Variants of a nanobody against a response regulator receiver domain

The target is a response regulator receiver domain-containing protein from Chitinophagaceae.

Target sequence: MGYKILIADDDLEDLELIEEAIIAVEPEAELHKFTNGFAAMEYLNSRRDNELPCLIILDYNMPELNGSQWLSSVKNQTRYDQIPKIILSTSDAPVHVKECIDSGAAEYIVKPDTLMGLQSVAKRLVGMCRKPT

Starting nanobody, numbered sequentially along the chain: QWQLVESGGGLVQAGGSLRLSCTASGFALRDPATGWYRQTAGNEREWVAFITSNGPILYADSVKGRFTISRDNAKNTVYLQMNSLKPEDTAVYYCATIDTKYGGSISWGQGTPVTVSS

This is the structural model for those sequences.
């Protein structure tokens, strides 16, 4: 069984930590990692519908498009509607949470500061991913 | 040698138009996503427009309806048509390509200055 998961976060260390946590929960997860929101968007655009990820994880604090702007930019593309889009960010500002939810995030999760916390989040995130049959 | 070259910048009156060009040599622009960014003195670069290899086009809110990004694959060139220019559009404009193969690395041109006088 494999889960295809897209992760966009401009912090390479965070990408590695999130990947490790997801693999610990689901060793067969296939992760596609990007440090730039535009690269993540180009990746999605170049995929066939049967190649789309089952889960999209975005940081809020990205330099070109923040998480809410990224969500807004894909909101008009119905091929992504069934993919849960999750913000995973160090920011806990209520305005950022509201922006992301209004823009189509299924959840906004503040990054834990412990490995145990990150693994708990990863278990929850994998549970959102629709499994292929 | 591989490079991106911007052209078409200059001085223009408010309400006027300019067309910027970004030509690649050594690689095909249709393959990477391509964008335009701008930078005013003392500030970070901000994106302006973004075109995917074969899909959606995105604009910053400040330029929607006034700027148009397009691509001519035969000329290996991406354009930015800037209409209804405002003094706030004064900046150095940079072409950039984004390579998805390596997690989204960005390659920059040298920049072309645009000045919009009132």

All structures and binding outcomes here are computed predictions, and none has been measured.

Problem. Binder N54, in CDR2, only grazes target N45. Does N54Q leave predicted binding better or worse than in the starting design, our baseline?

Solution. Worse, so the baseline stays. The mutant cannot be placed reliably on the target, and so faint an original contact does not explain why.

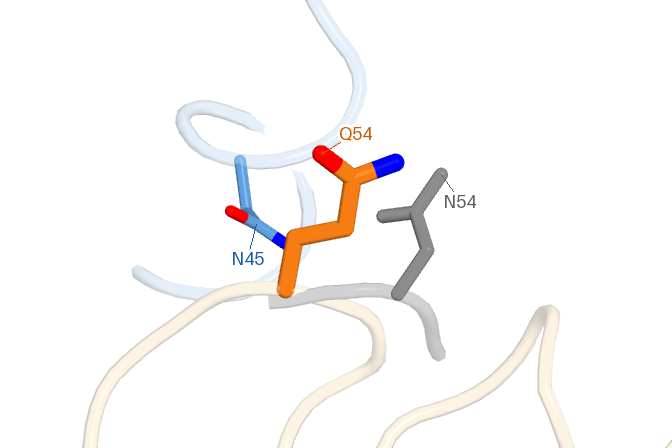
N54Q beside target N45, with the old side chain gray, the new one orange and the target's residues blue. Dashes in these pictures mark polar contacts in a single prediction; the discussion ignores those that don't recur across predictions.

Problem. Binder F50, in CDR2, rests against target F38 on a helix. How does binding shift, if at all, with F50L?

Solution. Predicted binding shifts upward, and F50L joins the baseline. Leucine still meets F38, and binder Y37 gains a hydrogen bond to target E64, although binder L58 and T100 lose their packing against target F38 and A39, respectively. A smaller hydrophobic side chain may let the surfaces settle together more comfortably.

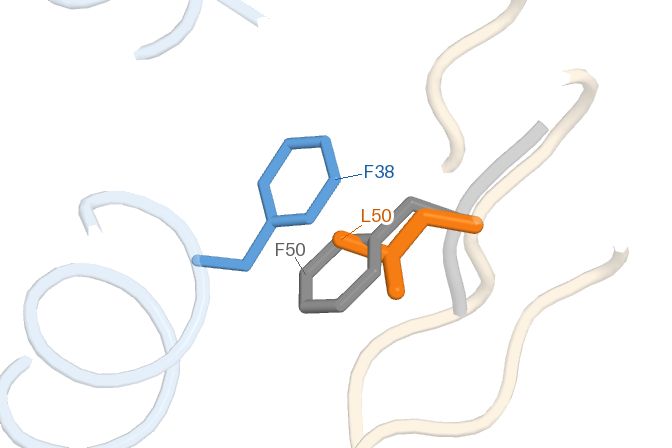
F50L beside target F38.

Problem. Binder T52, in CDR2, lightly brushes target E42 and N45. Is the effect of T52S on affinity positive, negative or null?

Solution. Strongly negative in the prediction, with no dependable bound arrangement. Serine keeps the hydroxyl but lacks the methyl group, so threonine's branched shape may help organize the loop.

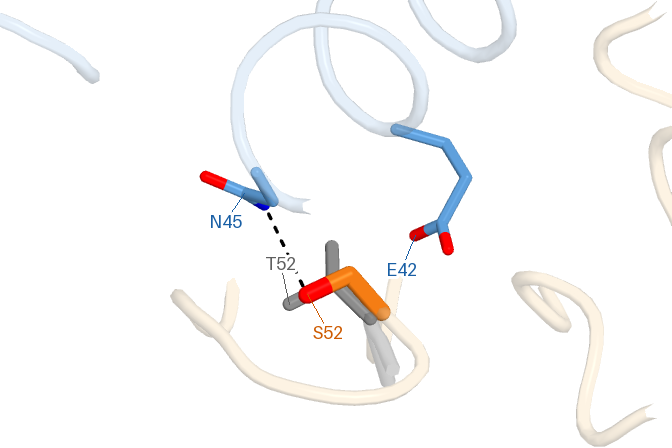
T52S with target E42 and N45.

Problem. T52H puts an imidazole ring at that same binder position, at the edge of contact with target E42 and N45. Is it an upgrade over the baseline?

Solution. No, it is predicted to be a severe downgrade. No convincing complex emerges, perhaps because the ring is too bulky so near the target helix.

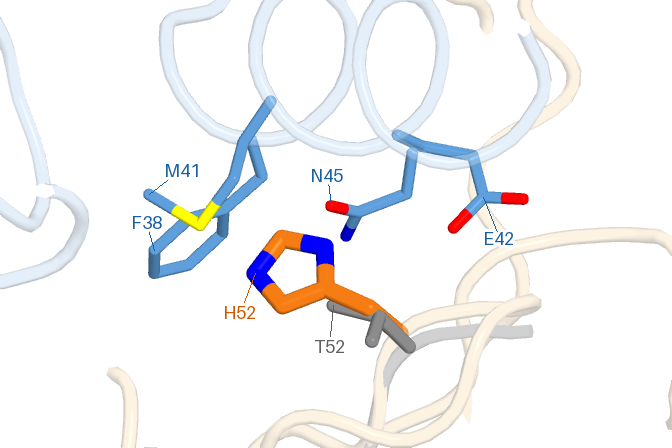
T52H laid onto the baseline's pose, with target F38, M41, E42 and N45.

Problem. Binder I98, in CDR3, sits against target F38 and A39. How would I98T change engagement with the target?

Solution. It greatly weakens predicted engagement and leaves the binder's placement uncertain. Threonine is branched like isoleucine but smaller and polar, which probably suits this hydrophobic patch poorly.

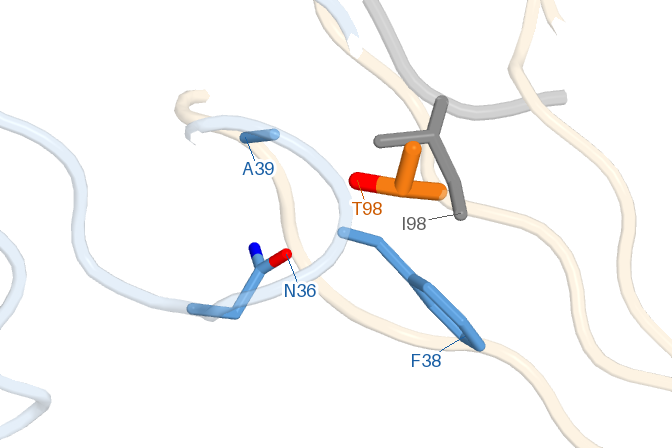
I98T with target N36, F38 and A39.

Problem. Binder G103, in CDR3, has no side chain and hydrogen-bonds to target T35 through its backbone. Will the target be bound less tightly after G103Y?

Solution. No, more tightly by prediction, and the baseline becomes F50L+G103Y. Tyrosine preserves the backbone bonding and adds packing against target L12, K33 and T35, while binder T100 gains contact with target F34. The ring likely helps by covering surface that glycine leaves bare.

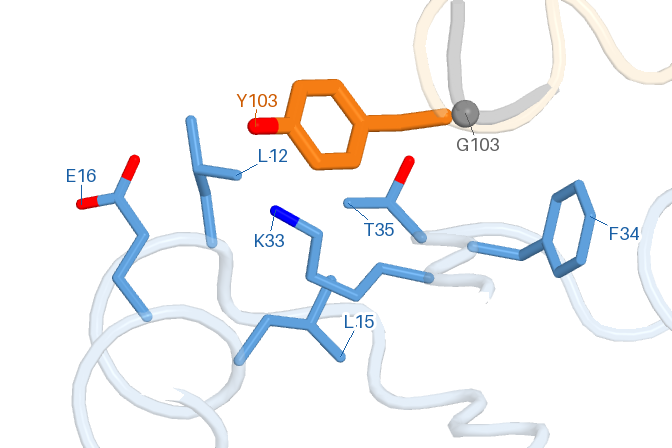
G103Y with target L12, K33, T35 and their neighbours.

Problem. Next door, binder G104 makes only glancing contact with target F34, N36 and A39. Tell me whether G104Y binds better or worse than the baseline.

Solution. Far worse, as computed, and without a trustworthy pose. The loop may need glycine's flexibility here, or there may be no room for a ring. Adjacent glycines need not offer the same opportunity.

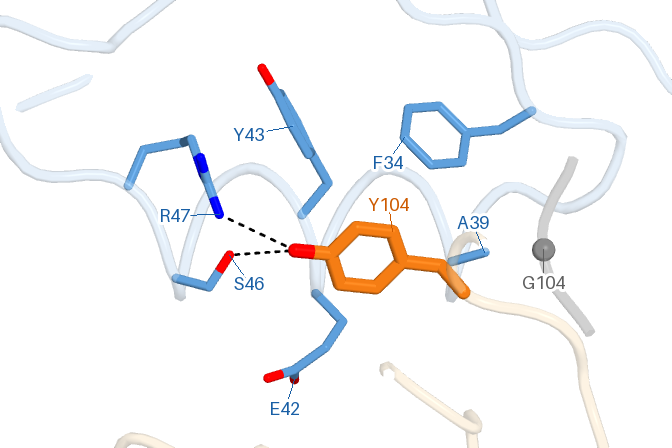
G104Y with target F34, A39, E42, Y43 and nearby residues.

Problem. Binder Y103 lies against target L12, K33 and T35. Which way does binding move, if at all, with the negatively charged Y103E?

Solution. Downward, in the model. Glutamate forms a salt bridge with K33 and retains the backbone bonding to T35, but the ring's packing disappears, as does that of binder T100 against target F34. The charge pair apparently cannot repay the lost surface contact.

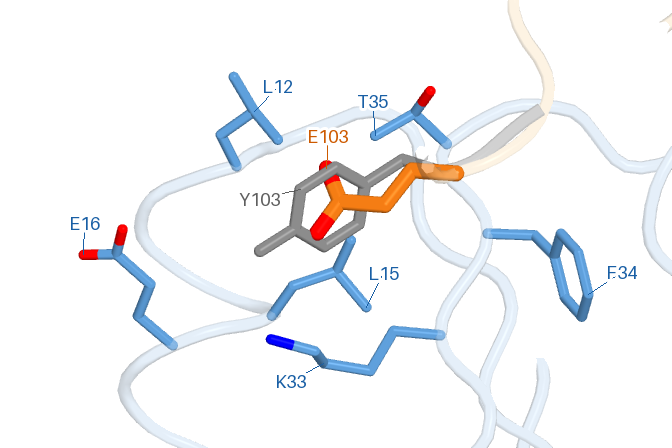
Y103E with target L12, K33, F34 and T35.

Problem. I98L exchanges the binder's isoleucine, which contacts target F38 and A39, for its isomer. Is the effect on affinity positive, negative or null?

Solution. The predicted effect is negative and large, and the mutant finds no reliable placement. Leucine is just as big and similarly hydrophobic, so the position of the branch seems to matter as well as the chemistry.

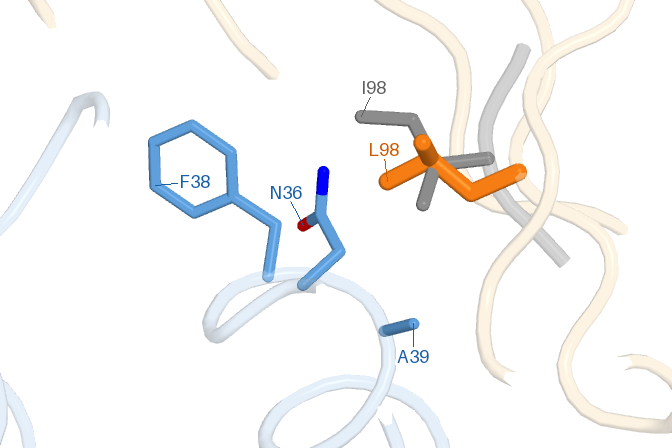
I98L with target N36, F38 and A39.

Problem. Binder A33, in CDR1, nestles against the acidic target residue E42. Is the positively charged A33R an upgrade?

Solution. No, it is a major downgrade in predicted binding, with no credible docked structure. Opposite charges can attract, but arginine probably cannot fit into the space that a methyl group occupies.

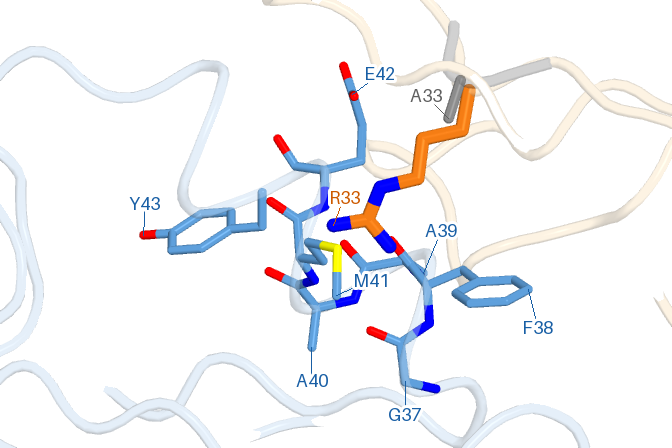
A33R laid onto the baseline's pose, with target G37 through Y43.

Problem. Consider again binder Y103, which covers target L12, K33 and T35. How would the neutral amide of Y103N change engagement?

Solution. It sharply weakens modelled engagement, and the pose becomes uncertain. Losing the aromatic surface plausibly contributes, but the contacts do not explain why asparagine fares so badly when glycine and glutamate both support a bound pose.

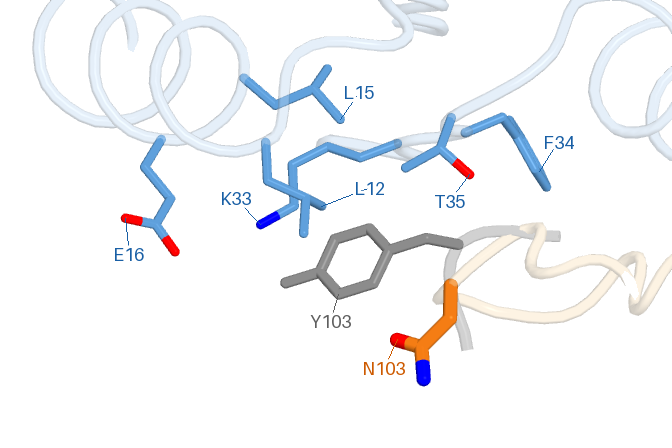
Y103N with target L12, K33, T35 and their neighbours.

Problem. In the present baseline, binder N54 leans on target N45 and hydrogen-bonds to its backbone. Will the target be bound less tightly after N54Q in this setting?

Solution. No, about equally tightly by prediction, and the baseline keeps N54. Glutamine retains the packing without the hydrogen bond, suggesting that this bond adds little. The same edit hurts the starting design, so its cost appears to depend on the rest of the interface.

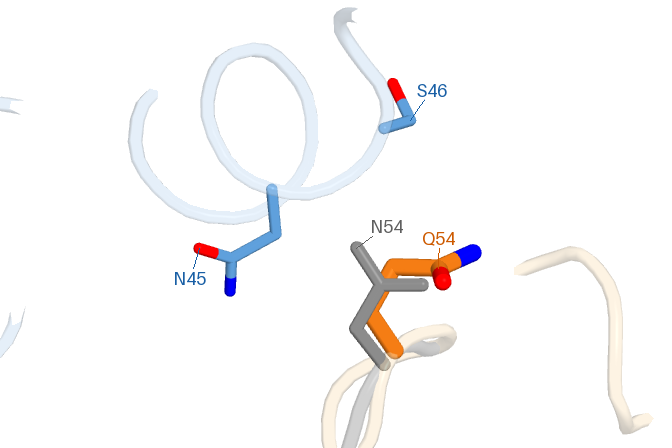
N54Q with target N45 and S46.

Problem. Binder S53, in CDR2, hydrogen-bonds to target E42 through its backbone and its hydroxyl. Can you tell how binding shifts, if at all, with S53K?

Solution. Predicted binding shifts downward. Despite its positive charge, lysine scarcely contacts E42, and the hydrogen bonding there is gone. Binder T52 also loses its bond to target N45, and binder Y103 its packing against target T35. A short, well-placed donor seems to serve E42 better than a long, flexible cation.

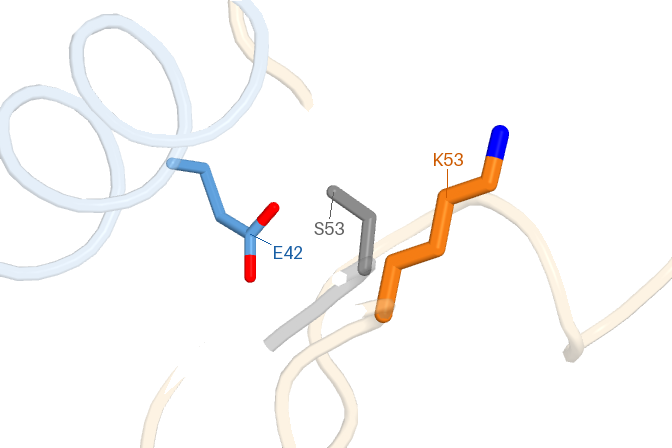
S53K beside target E42.

Problem. Binder T100, in CDR3, is tucked against target F34, E42 and Y43. Is the effect of T100K on affinity positive, negative or null?

Solution. Heavily negative, as modelled, with no well-defined complex. Lysine is probably too long for this spot, whatever attraction E42 might offer.

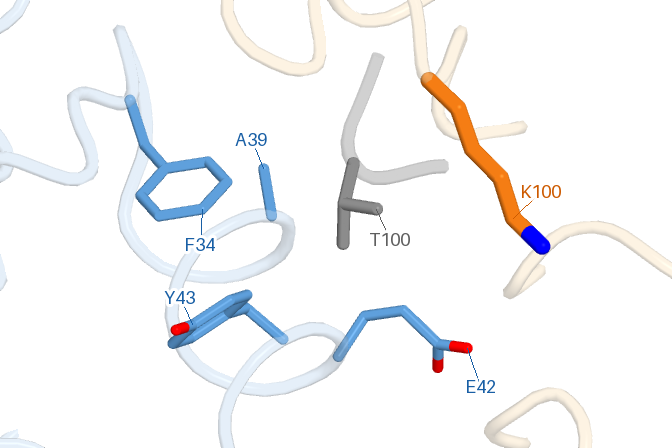
T100K with target F34, A39, E42 and Y43.

Problem. A33G removes the binder methyl group that rests on target E42. Is this an upgrade over the baseline?

Solution. No, it is a predicted downgrade. Glycine hardly reaches E42. Taken with the arginine mutant, this suggests a small space that alanine fills well.

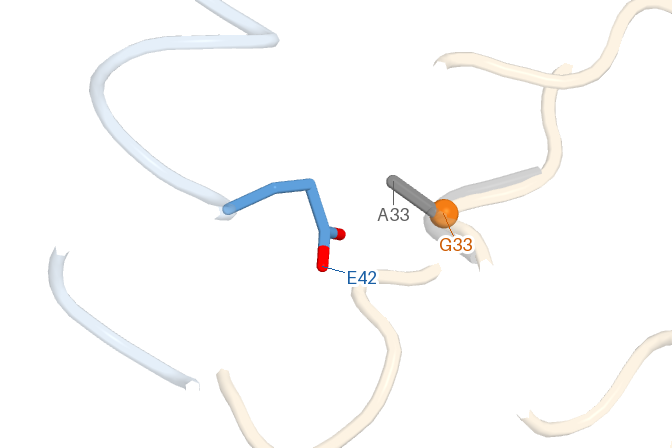
A33G beside target E42.

Problem. Binder T52 forms a hydrogen bond with target N45 in the current baseline. How would T52N, which offers an amide for hydrogen bonding, change engagement?

Solution. Computed engagement is much weaker, and no pose can be trusted. Serine, histidine and asparagine can all form hydrogen bonds, yet none replaces threonine, which points to its compact, branched shape as the likely requirement.

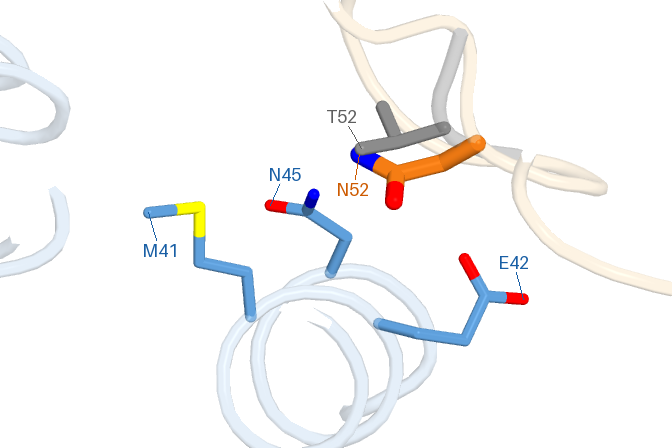
T52N with target M41, E42 and N45.

Problem. Binder P56, in CDR2, just skims target N45 and Q77. Will the target be held less tightly after P56F?

Solution. No, it is predicted to be held more tightly, and P56F joins the baseline. Phenylalanine lies against target M41 and Q77, and binder T52 gains packing against N45. The ring probably reaches surface that proline cannot, and methionine is a good partner for an aromatic group.

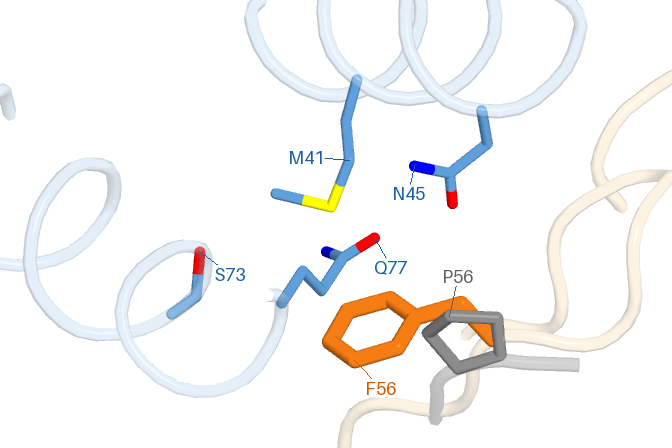
P56F with target M41, N45, S73 and Q77.

Problem. T100G removes the binder side chain that meets target F34, E42 and Y43. Tell me whether it leaves binding better or worse than the baseline.

Solution. Far worse in the prediction, so T100 stays. Glycine makes only faint contact with those residues and target A39. Binder Y103 gains a hydrogen bond to target K33, but target N45 loses its packing with binder T52 and its backbone bond with binder N54. Threonine seems to fill a space that glycine leaves empty and lysine overfills.

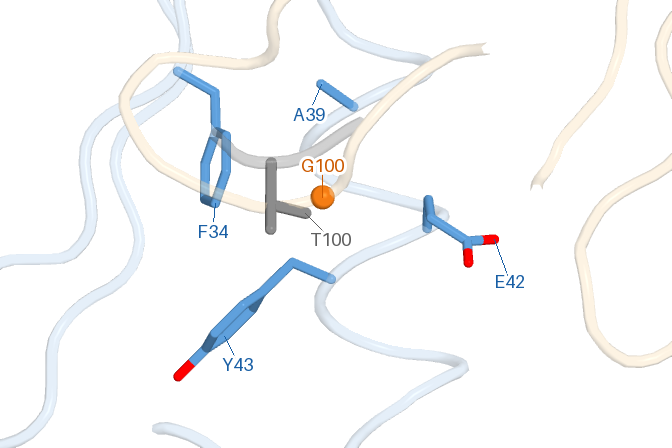
T100G with target F34, A39, E42 and Y43.

The best design in the series is F50L+P56F+G103Y. Its predicted binding ranks far above that of the start, and its interface is modelled with confidence.

Final sequence: QWQLVESGGGLVQAGGSLRLSCTASGFALRDPATGWYRQTAGNEREWVALITSNGFILYADSVKGRFTISRDNAKNTVYLQMNSLKPEDTAVYYCATIDTKYYGSISWGQGTPVTVSS

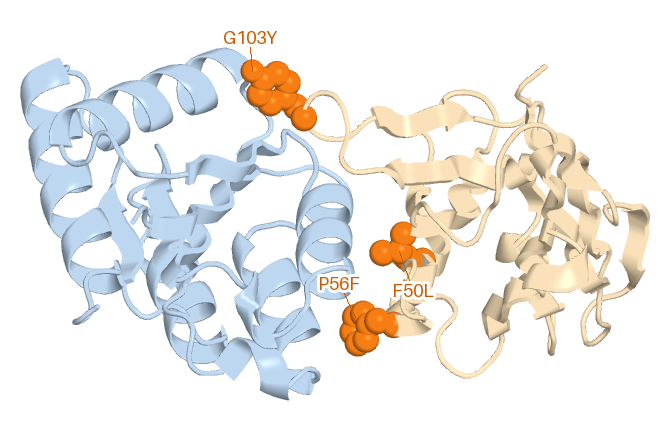
The whole final complex, with the target pale blue, the binder pale orange and the side chains that differ from the start as orange spheres.

What, then, does this target want? The predictions favor a close fit along the target helix bearing F38, A39, M41, E42 and N45. Around target F38 they favor hydrophobic binder residues of particular shapes, with leucine over phenylalanine at 50 and isoleucine over leucine or threonine at 98. Around target E42 and N45 they favor the binder's small, neutral A33, T52, S53 and T100. Binder position 54 accepts either asparagine or glutamine in the F50L+G103Y background.

Aromatic rings are favored at binder 56, against target M41 and Q77, and at binder 103, where the side chain covers target L12 and K33 while the backbone bonds to target T35. The rest of the modelled interface is untested by edits: binder Y37 meets target E64, binder W47 meets target F38, E64 and L65, and binder L58 meets target M41 and S73.

The predictions argue against placing long, positive side chains near target E42, trading the ring at binder 103 for an acid or an amide, shrinking binder A33 or T100 to glycine, or putting a bulky ring at binder G104. At binder T52 and I98, even conservative substitutions carry a large predicted cost.